# Reading a helical face: an antibody against an OmpR/PhoB-type domain

A phenylalanine on a helix gives this target site its character: a large, greasy aromatic ring with small and aliphatic neighbors, and acidic residues nearby. The target is an OmpR/PhoB-type domain-containing protein from Vibrio, and the binder is an antibody Fv. Every structure and every effect on binding described here is computed from models, and no experiment has tested them.

Target sequence: MNNEIYLGDLTLDTETRNITNKQGNKIHLRPHLFAVLCLLLENPGQPVPRKDIVSVCWDNQPMPTQALTNVVYYLRNVFIRLRVSNIKIVTIPRYGYTLFIIPNTDERDRLASEKHPKASTQQLSSAHSGE

Starting binder, heavy then light chain: VH: EVQLQQSGPELVKPGASVKMSCKASGYILESSIHHWVKQKPGQGLEWIGYIFAVLGVIKYNEKFKGKATLTSDKSSSTAYMELSSLTSEDSAVYYCARGSTMDYWGQGTLVTVSA VL: DIVMTQSPATLSVTPGDRVSLSCRASQSVSKYVHWYRQKSHESPRLLIKYVSLRESGIPSRFSGSGSGSDFTLSINSVEPEDVGVYYCQNTYSDTLTFGSGTKLEIK

Predicted starting complex, target first:
Amino acid sequence: MNNEIYLGDLTLDTETRNITNKQGNKIHLRPHLFAVLCLLLENPGQPVPRKDIVSVCWDNQPMPTQALTNVVYYLRNVFIRLRVSNIKIVTIPRYGYTLFIIPNTDERDRLASEKHPKASTQQLSSAHSGE
Amino acid sequence: EVQLQQSGPELVKPGASVKMSCKASGYILESSIHHWVKQKPGQGLEWIGYIFAVLGVIKYNEKFKGKATLTSDKSSSTAYMELSSLTSEDSAVYYCARGSTMDYWGQGTLVTVSA
Amino acid sequence: DIVMTQSPATLSVTPGDRVSLSCRASQSVSKYVHWYRQKSHESPRLLIKYVSLRESGIPSRFSGSGSGSDFTLSINSVEPEDVGVYYCQNTYSDTLTFGSGTKLEIK
Repeated sequence: MNNEIYLGDLTLDTETRNITNKQGNKIHLRPHLFAVLCLLLENPGQPVPRKDIVSVCWDNQPMPTQALTNVVYYLRNVFIRLRVSNIKIVTIPRYGYTLFIIPNTDERDRLASEKHPKASTQQLSSAHSGE
Repeated sequence: EVQLQQSGPELVKPGASVKMSCKASGYILESSIHHWVKQKPGQGLEWIGYIFAVLGVIKYNEKFKGKATLTSDKSSSTAYMELSSLTSEDSAVYYCARGSTMDYWGQGTLVTVSA
Repeated sequence: DIVMTQSPATLSVTPGDRVSLSCRASQSVSKYVHWYRQKSHESPRLLIKYVSLRESGIPSRFSGSGSGSDFTLSINSVEPEDVGVYYCQNTYSDTLTFGSGTKLEIK
């Protein structure tokens, strides 16, 4: 389907803004949650400055830091509710956020044995875990 | 692979309008920011604006408000820019570029405005 | 609008030279500066984002530094393929602005 973004074992549907795990559990993301997640997914493993997220998603409106902090909090809880532990949004103090997707053991073995192109538009999950 | 394919060159008369396209492949168009950039022959780059379709956000450089109109169509995976009331000052190559940091660029659309 | 002033306008070098391209903002832009190279008859290509983060596929001879209002793109050993015009860009302000460019050419 031309409407799906893959985030490790999660699937994001861009028409419904639903995020679904392997078990079929589904959570609906409100527009700002979905938009911020999309921005972080542009370059997994690389920090995204707070101002870049706020200027696009909130048009530099008053109290943008508080609003972004709440969105990140809710996104983290979405990953917990979907029982996914290898996807993390890490706060970079005084800078912004980085989304990491840590391949599990099976996924790392598969990627190491496969010589296929990274950065498929349907897979934004090959992020380095920089911890 | 990520690609942006722009529509072909346009030869148009002053006062007319032109609508150019930027077809995205290898990613979902609405999930990324799409910028438009102007370059007059032999000159530098000038930012026109961007669209972020997932939020319905469109931003314009004030200089291009009323001149440029940005739209997109999810079903065809295509971003559009329309230029109105064309003058010779609008003769340029117009680029579309994806992402917060413009990491992928189309090949450009040449617009020539001549009497 | 924030004016991005690049210098020199043209830089003629010999392959192997270490070069530095300057970009100065008319006010502080923090770390919201990016660098592009445009080869003749091609679209621009992102080299460095957020002052110092090299884009994937960009050779390690390219590096960036600076903060606030003064920024530098460095090429530690110029190769013939590096010929082109280099643009810095500000994304700090609501209106994104590019520098006027530095043309790099081989003697």

That phenylalanine is target F34. Around it lie target A35, C38, L39 and V56, with target E42, D52 and D59 supplying negative charge. Binder residues carry the prefix H: or L: for their chain, and numbering runs sequentially along each chain. The starting binder is the first current lead; a mutant replaces it only if it ranks higher.

## 1. H:Y50→W

H:Y50 sits in CDR-H2 and makes only light contact with target S55 and V56. Tryptophan keeps an aromatic ring but a bulkier one. Does the site accept the extra size?

Prediction: the mutant ranks far lower, and the current lead stays. The model no longer places the binder with confidence, so there are no new contacts to read. Perhaps the larger ring doesn't fit here.

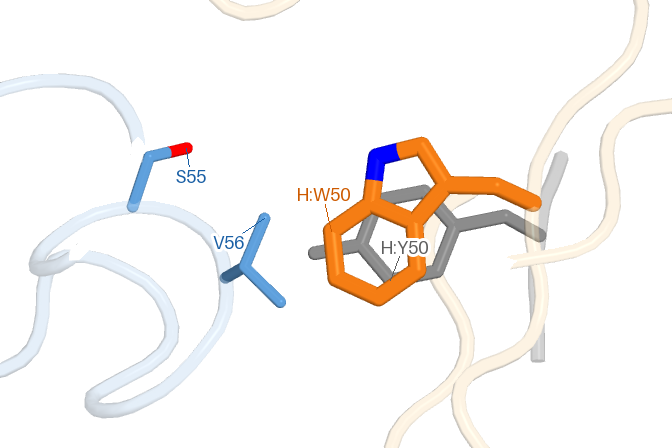
Close-up of H:Y50→W, with the old side chain gray, the new one orange, and target S55 and V56 blue. In every panel, a dashed line is a polar contact in that particular model; the text counts only contacts that most of the models share.

## 2. H:S100→E with L:Y92→R

H:S100, in CDR-H3, hydrogen-bonds to target E42 through both its backbone and its side chain. L:Y92, in CDR-L3, packs against target K51 and adds a backbone hydrogen bond to it. The double mutant puts an acid at the first position and a base at the second. How do these charges suit their neighbors?

Prediction: by the score, this mutant is far inferior, and the lead is unchanged. No dependable placement emerges. Each substitution brings a charge towards a target residue of the same sign, a likely source of repulsion, but the pair doesn't show which one matters more.

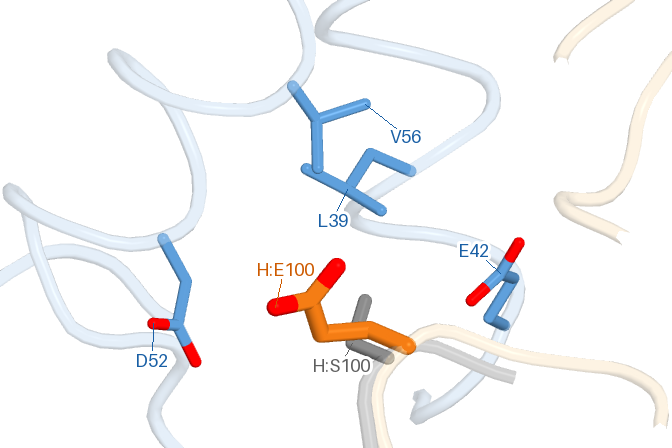
Close-up of H:S100→E, with target L39, E42, D52 and V56.

## 3. H:Y27→N

H:Y27, in CDR-H1, lies at the edge of the interface, just grazing target T121. Asparagine is smaller and polar, with no ring. Does such a marginal contact matter?

Prediction: the modelled interface deteriorates severely, and the lead is kept. The binder's position becomes uncertain. So slight a contact cannot explain so large a drop; losing the aromatic ring may disturb the loop itself.

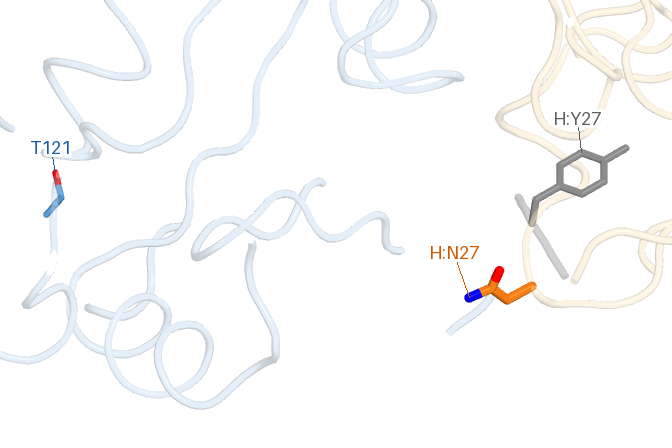
Close-up of H:Y27→N beside target T121.

## 4. H:S32→T with L:Y50→L

H:S32, in CDR-H1, comes only marginally close to target E42. L:Y50, in CDR-L2, does more: it packs on target P49 and D52 and hydrogen-bonds to D52. Threonine keeps the hydroxyl at the first position, while leucine removes both ring and hydroxyl at the second. Can the mutant hold its place?

Prediction: affinity falls sharply in the model, and the lead remains. No trustworthy pose is found. Leucine cannot replace the hydrogen bond to target D52, which may contribute, though the two substitutions are not separated here.

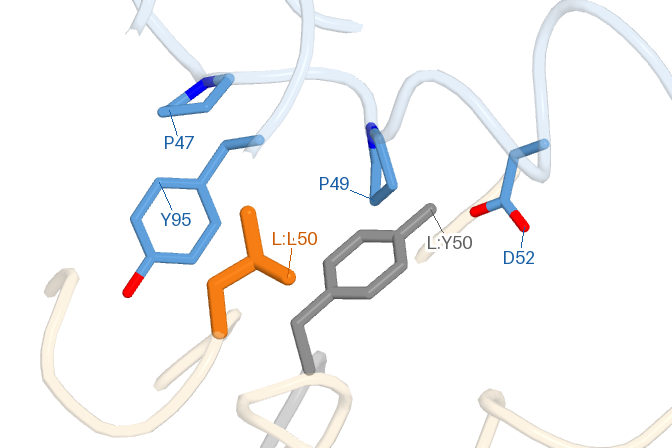
Close-up of L:Y50→L, with target P47, P49, D52 and Y95.

## 5. H:K59→P

H:K59, in CDR-H2, forms a salt bridge with target D59. Proline has no charge and stiffens the backbone. What becomes of the acid opposite?

Prediction: the mutant ranks far below the current lead, which stays. The modelled complex loses its definition. The likely reason is that target D59 is left without its positively charged partner.

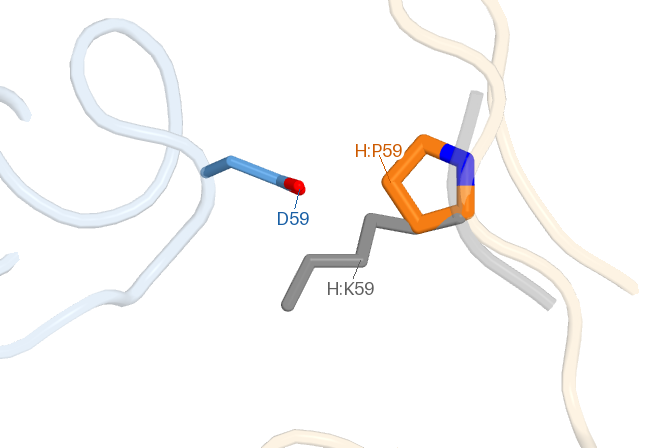
Close-up of H:K59→P beside target D59.

## 6. H:I28→V

H:I28, in CDR-H1, packs on target N3, E4, I5 and T14. Valine is also aliphatic and branched, but one carbon shorter. Is the trimmed side chain enough?

Prediction: affinity rises, and this mutant becomes the current lead. Valine touches the same four target residues, so the contacts alone don't explain the gain. A slightly smaller side chain may simply fit better.

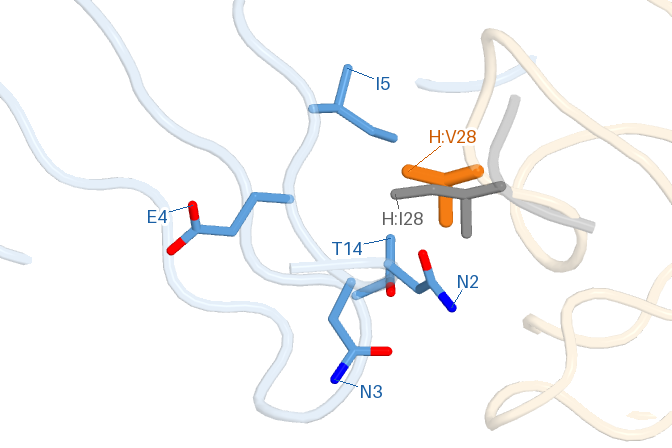
Close-up of H:I28→V, with target N2, N3, E4, I5 and T14.

## 7. H:V54→L

H:V54, in CDR-H2, packs on target F34 and A35, the greasy heart of the site. Leucine reaches further and is just as nonpolar. Does more reach mean a better interface?

Prediction: the mutant is inferior by the score, and the lead carrying H:V28 stays. Leucine does add target C38 to its contacts, but H:S100 loses its side-chain hydrogen bond to target E42. That loss may outweigh the extra packing.

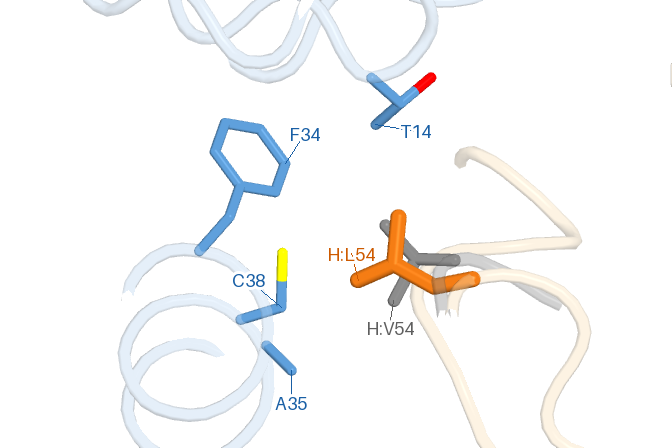
Close-up of H:V54→L, with target T14, F34, A35 and C38.

## 8. L:D94→K

L:D94, in CDR-L3, hydrogen-bonds to target N60 in the starting model, but in the current lead it sits near target D59, acid facing acid. Lysine reverses the charge. Is that a better match?

Prediction: the modelled interface improves, and the mutant becomes the current lead. Lysine makes only slight contact with target N60, so the benefit probably comes from removing the repulsion between like charges.

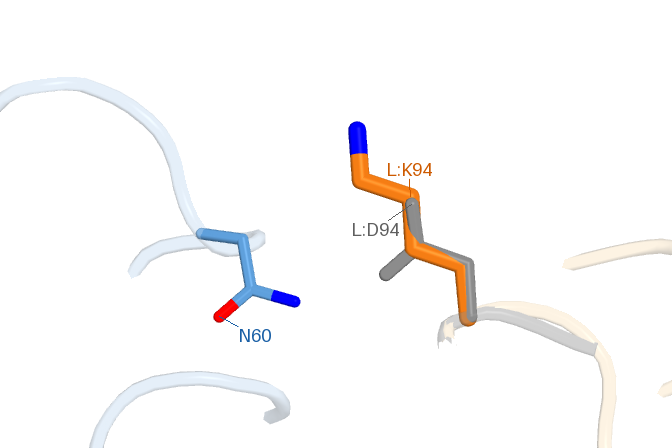
Close-up of L:D94→K beside target N60.

## 9. L:Y50→F

L:Y50 returns, this time alone. It still packs on target P49 and D52 and hydrogen-bonds to D52. Phenylalanine keeps the ring and drops only the hydroxyl. How much rests on that one group?

Prediction: a steep fall in affinity, with the lead unchanged. The model again fails to fix the binder in place. The ring by itself appears insufficient, which suggests that the hydroxyl's bond to target D52 is important.

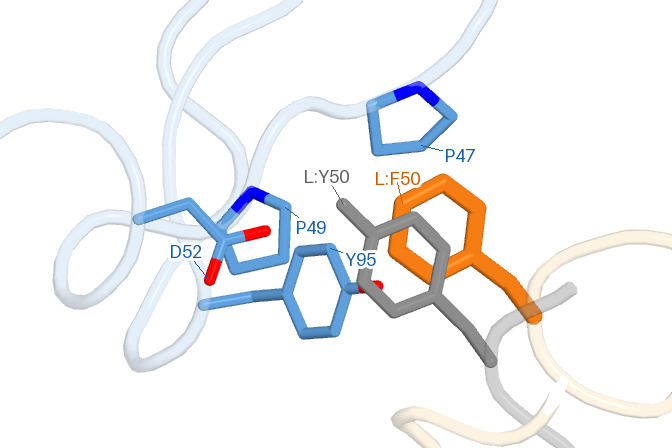
Close-up of L:Y50→F, with target P47, P49, D52 and Y95.

## 10. H:L55→M with L:Y32→F

H:L55, in CDR-H2, packs on target P31, H32, A35 and C57. L:Y32, in CDR-L1, packs on target P49, K51 and D52. Methionine is more flexible than leucine, and phenylalanine lacks tyrosine's hydroxyl. Can these close relatives stand in?

Prediction: this mutant ranks lower, and the lead holds. Both new residues keep their predecessors' contacts, and H:K74 even gains a salt bridge with target E15. The contacts therefore don't explain the decline, nor can it be assigned to either substitution.

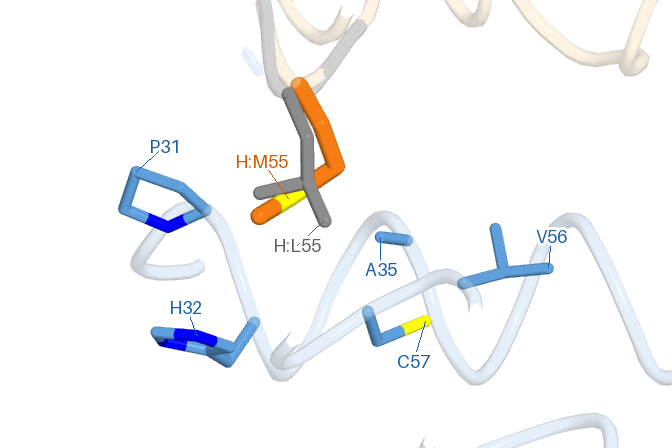
Close-up of H:L55→M, with target P31, H32, A35, V56 and C57.

## 11. H:K59→F

At H:K59 the salt bridge with target D59 is again at stake. Unlike proline, phenylalanine offers a large ring that could pack. Can greasy surface replace charge?

Prediction: far inferior by the score, so the lead stays. The ring only skims target D59 and N60, and the salt bridge is gone. As with proline, the missing positive charge is the probable cause.

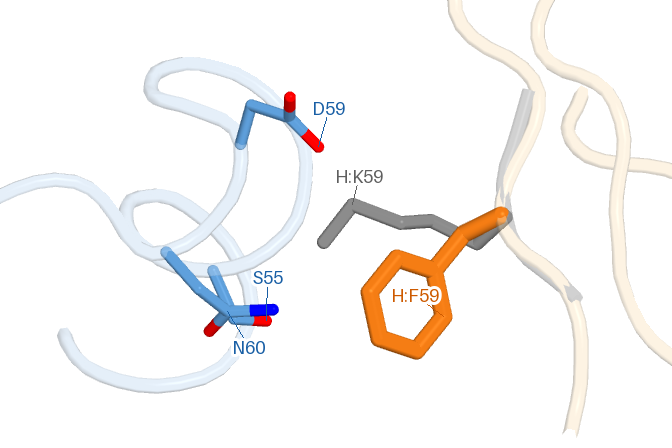
Close-up of H:K59→F, with target S55, D59 and N60.

## 12. L:K31→R

L:K31, in CDR-L1, has no lasting contact with the target. Arginine keeps the positive charge on a larger head group. Does it find something to hold?

Prediction: affinity is essentially level, and the lead is retained. Arginine finds no steady partner either, although the modelled pose shifts. With the charge preserved and no contact at stake, a neutral result is reasonable.

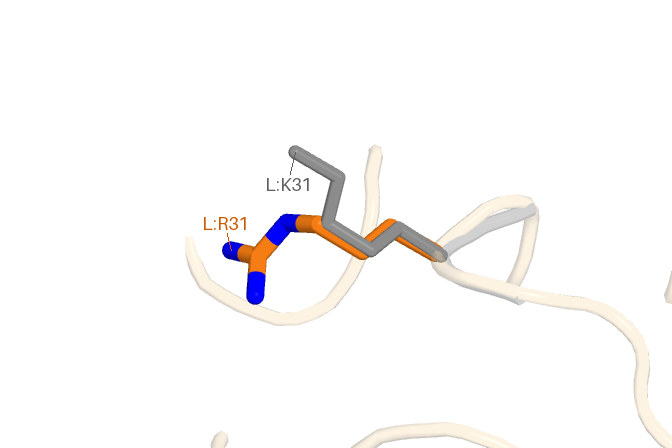
Close-up of L:K31→R, with the old binder laid onto the new pose and no target residue close enough to be drawn.

## 13. H:Y50→V

H:Y50 still rests lightly against target S55 and V56. Where tryptophan enlarged the side chain, valine shrinks it and removes the ring. Does the smaller choice suit?

Prediction: the modelled interface worsens greatly, and the lead stands. Valine has no steady contact with the target, and H:V28 loses its packing on target E4, while H:K59 gains a hydrogen bond to the backbone of target S55. Valine is probably too small to do tyrosine's job.

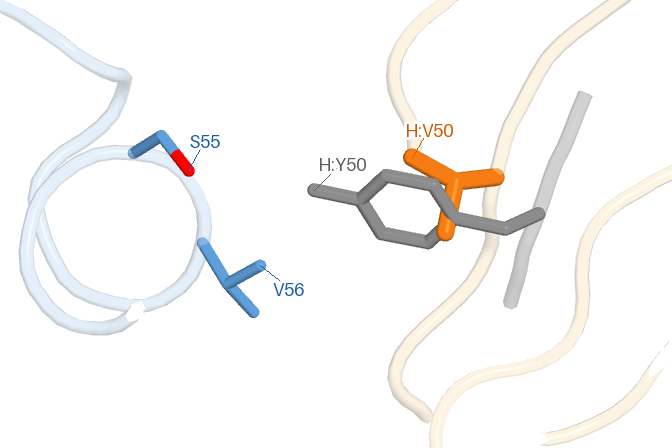
Close-up of H:Y50→V beside target S55 and V56.

## 14. H:V54→L with H:S100→L

H:V54 packs on target F34 and A35; H:S100 hydrogen-bonds to target E42 through backbone and side chain. The first substitution has been seen alone, before L:K94 joined the lead. Now leucine also replaces the serine, giving up polarity for greasy bulk. What does the pair do?

Prediction: the mutant ranks higher and becomes the current lead. H:L54 packs on target F34, A35 and C38, while H:L100 packs on target L39 and D52. H:S32 picks up a hydrogen bond to target E42, though H:I33 loses its contact with L39. Added nonpolar packing may explain the gain, but H:S100→L is never tested alone, so its share is unknown.

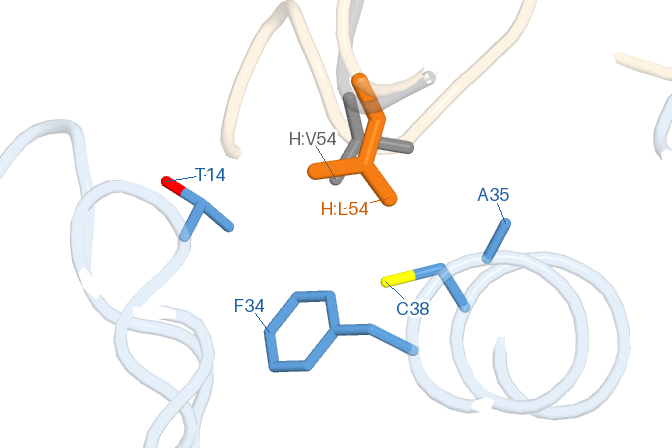
Close-up of H:V54→L, with target T14, F34, A35 and C38.

## 15. H:Y104→F

H:Y104, in CDR-H3, has no steady contact with the target. Phenylalanine removes its hydroxyl and keeps the ring. Is the hydroxyl needed?

Prediction: the score barely moves, and the lead is kept. Phenylalanine makes no steady contact either, while H:D103 now lies near target E42, a pairing of like charges. The hydroxyl seems dispensable here.

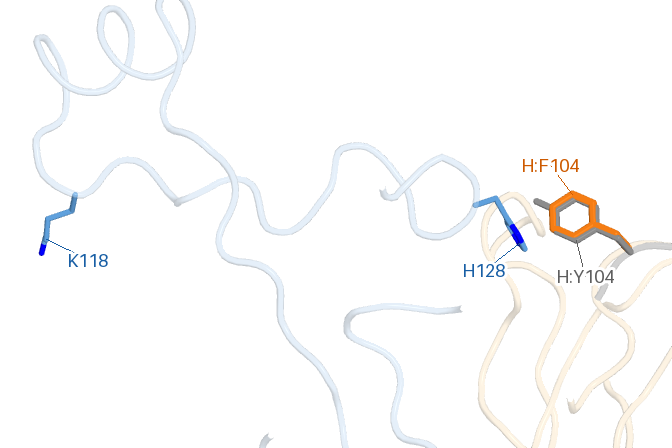
Close-up of H:Y104→F, with target K118 and H128.

## 16. H:Y27→F

H:Y27 still only brushes target T121. Asparagine took away both ring and hydroxyl; phenylalanine takes only the hydroxyl. Which part counts?

Prediction: the mutant ranks about level with the lead, which stays. Even the faint touch on target T121 disappears, at no clear cost. Together with the asparagine result, this suggests that the ring matters more than the hydroxyl.

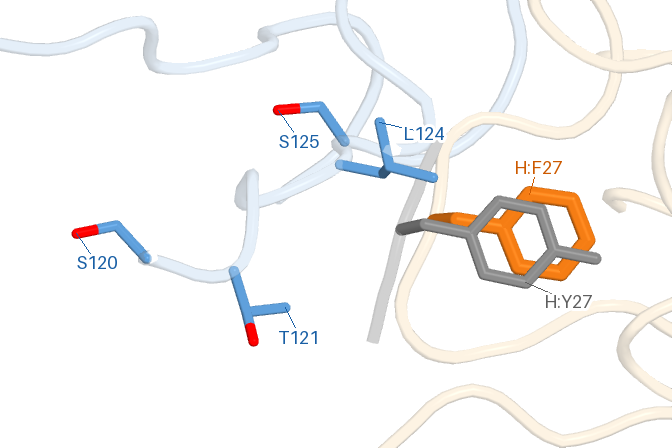
Close-up of H:Y27→F, with target S120, T121, L124 and S125.

## The final design

The overall best is the mutant from trial 14, carrying H:I28→V, L:D94→K, H:V54→L and H:S100→L. It ranks far above the starting binder, and its modelled interface is confident.

Final binder, heavy then light chain: VH: EVQLQQSGPELVKPGASVKMSCKASGYVLESSIHHWVKQKPGQGLEWIGYIFALLGVIKYNEKFKGKATLTSDKSSSTAYMELSSLTSEDSAVYYCARGLTMDYWGQGTLVTVSA VL: DIVMTQSPATLSVTPGDRVSLSCRASQSVSKYVHWYRQKSHESPRLLIKYVSLRESGIPSRFSGSGSGSDFTLSINSVEPEDVGVYYCQNTYSKTLTFGSGTKLEIK

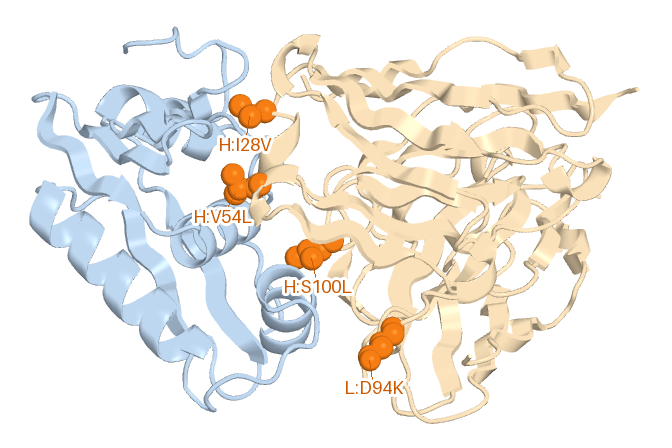
The whole final complex, with the target pale blue, the binder pale orange, and the side chains that differ from the start shown as orange spheres.

## What this target wants from a binder

The predictions favor a greasy center with well-matched polar edges. Against target F34, A35 and C38, leucine at H:54 works in combination with leucine at H:100, but not alone in the earlier lead. H:F52 and H:L55 pack on the same face. Methionine at H:55 appears only in a losing pair, so its own effect is open. At H:28, compact valine is preferred to isoleucine.

At the edges, charge and hydrogen bonding dominate. H:59 should stay lysine to face target D59, since neither proline nor phenylalanine substitutes for it. L:50 should stay tyrosine, whose ring and hydroxyl both serve target P49 and D52. At L:94, lysine is favored over aspartate, which sits too near target D59.

Two tyrosines deserve care despite their faint contacts. H:50 tolerates neither tryptophan nor valine, and H:27 needs an aromatic ring, with or without the hydroxyl.

Above all, the predictions advise against placing acid near target D59, and probably against acid near E42 or base near K51, though those last two were tried only together.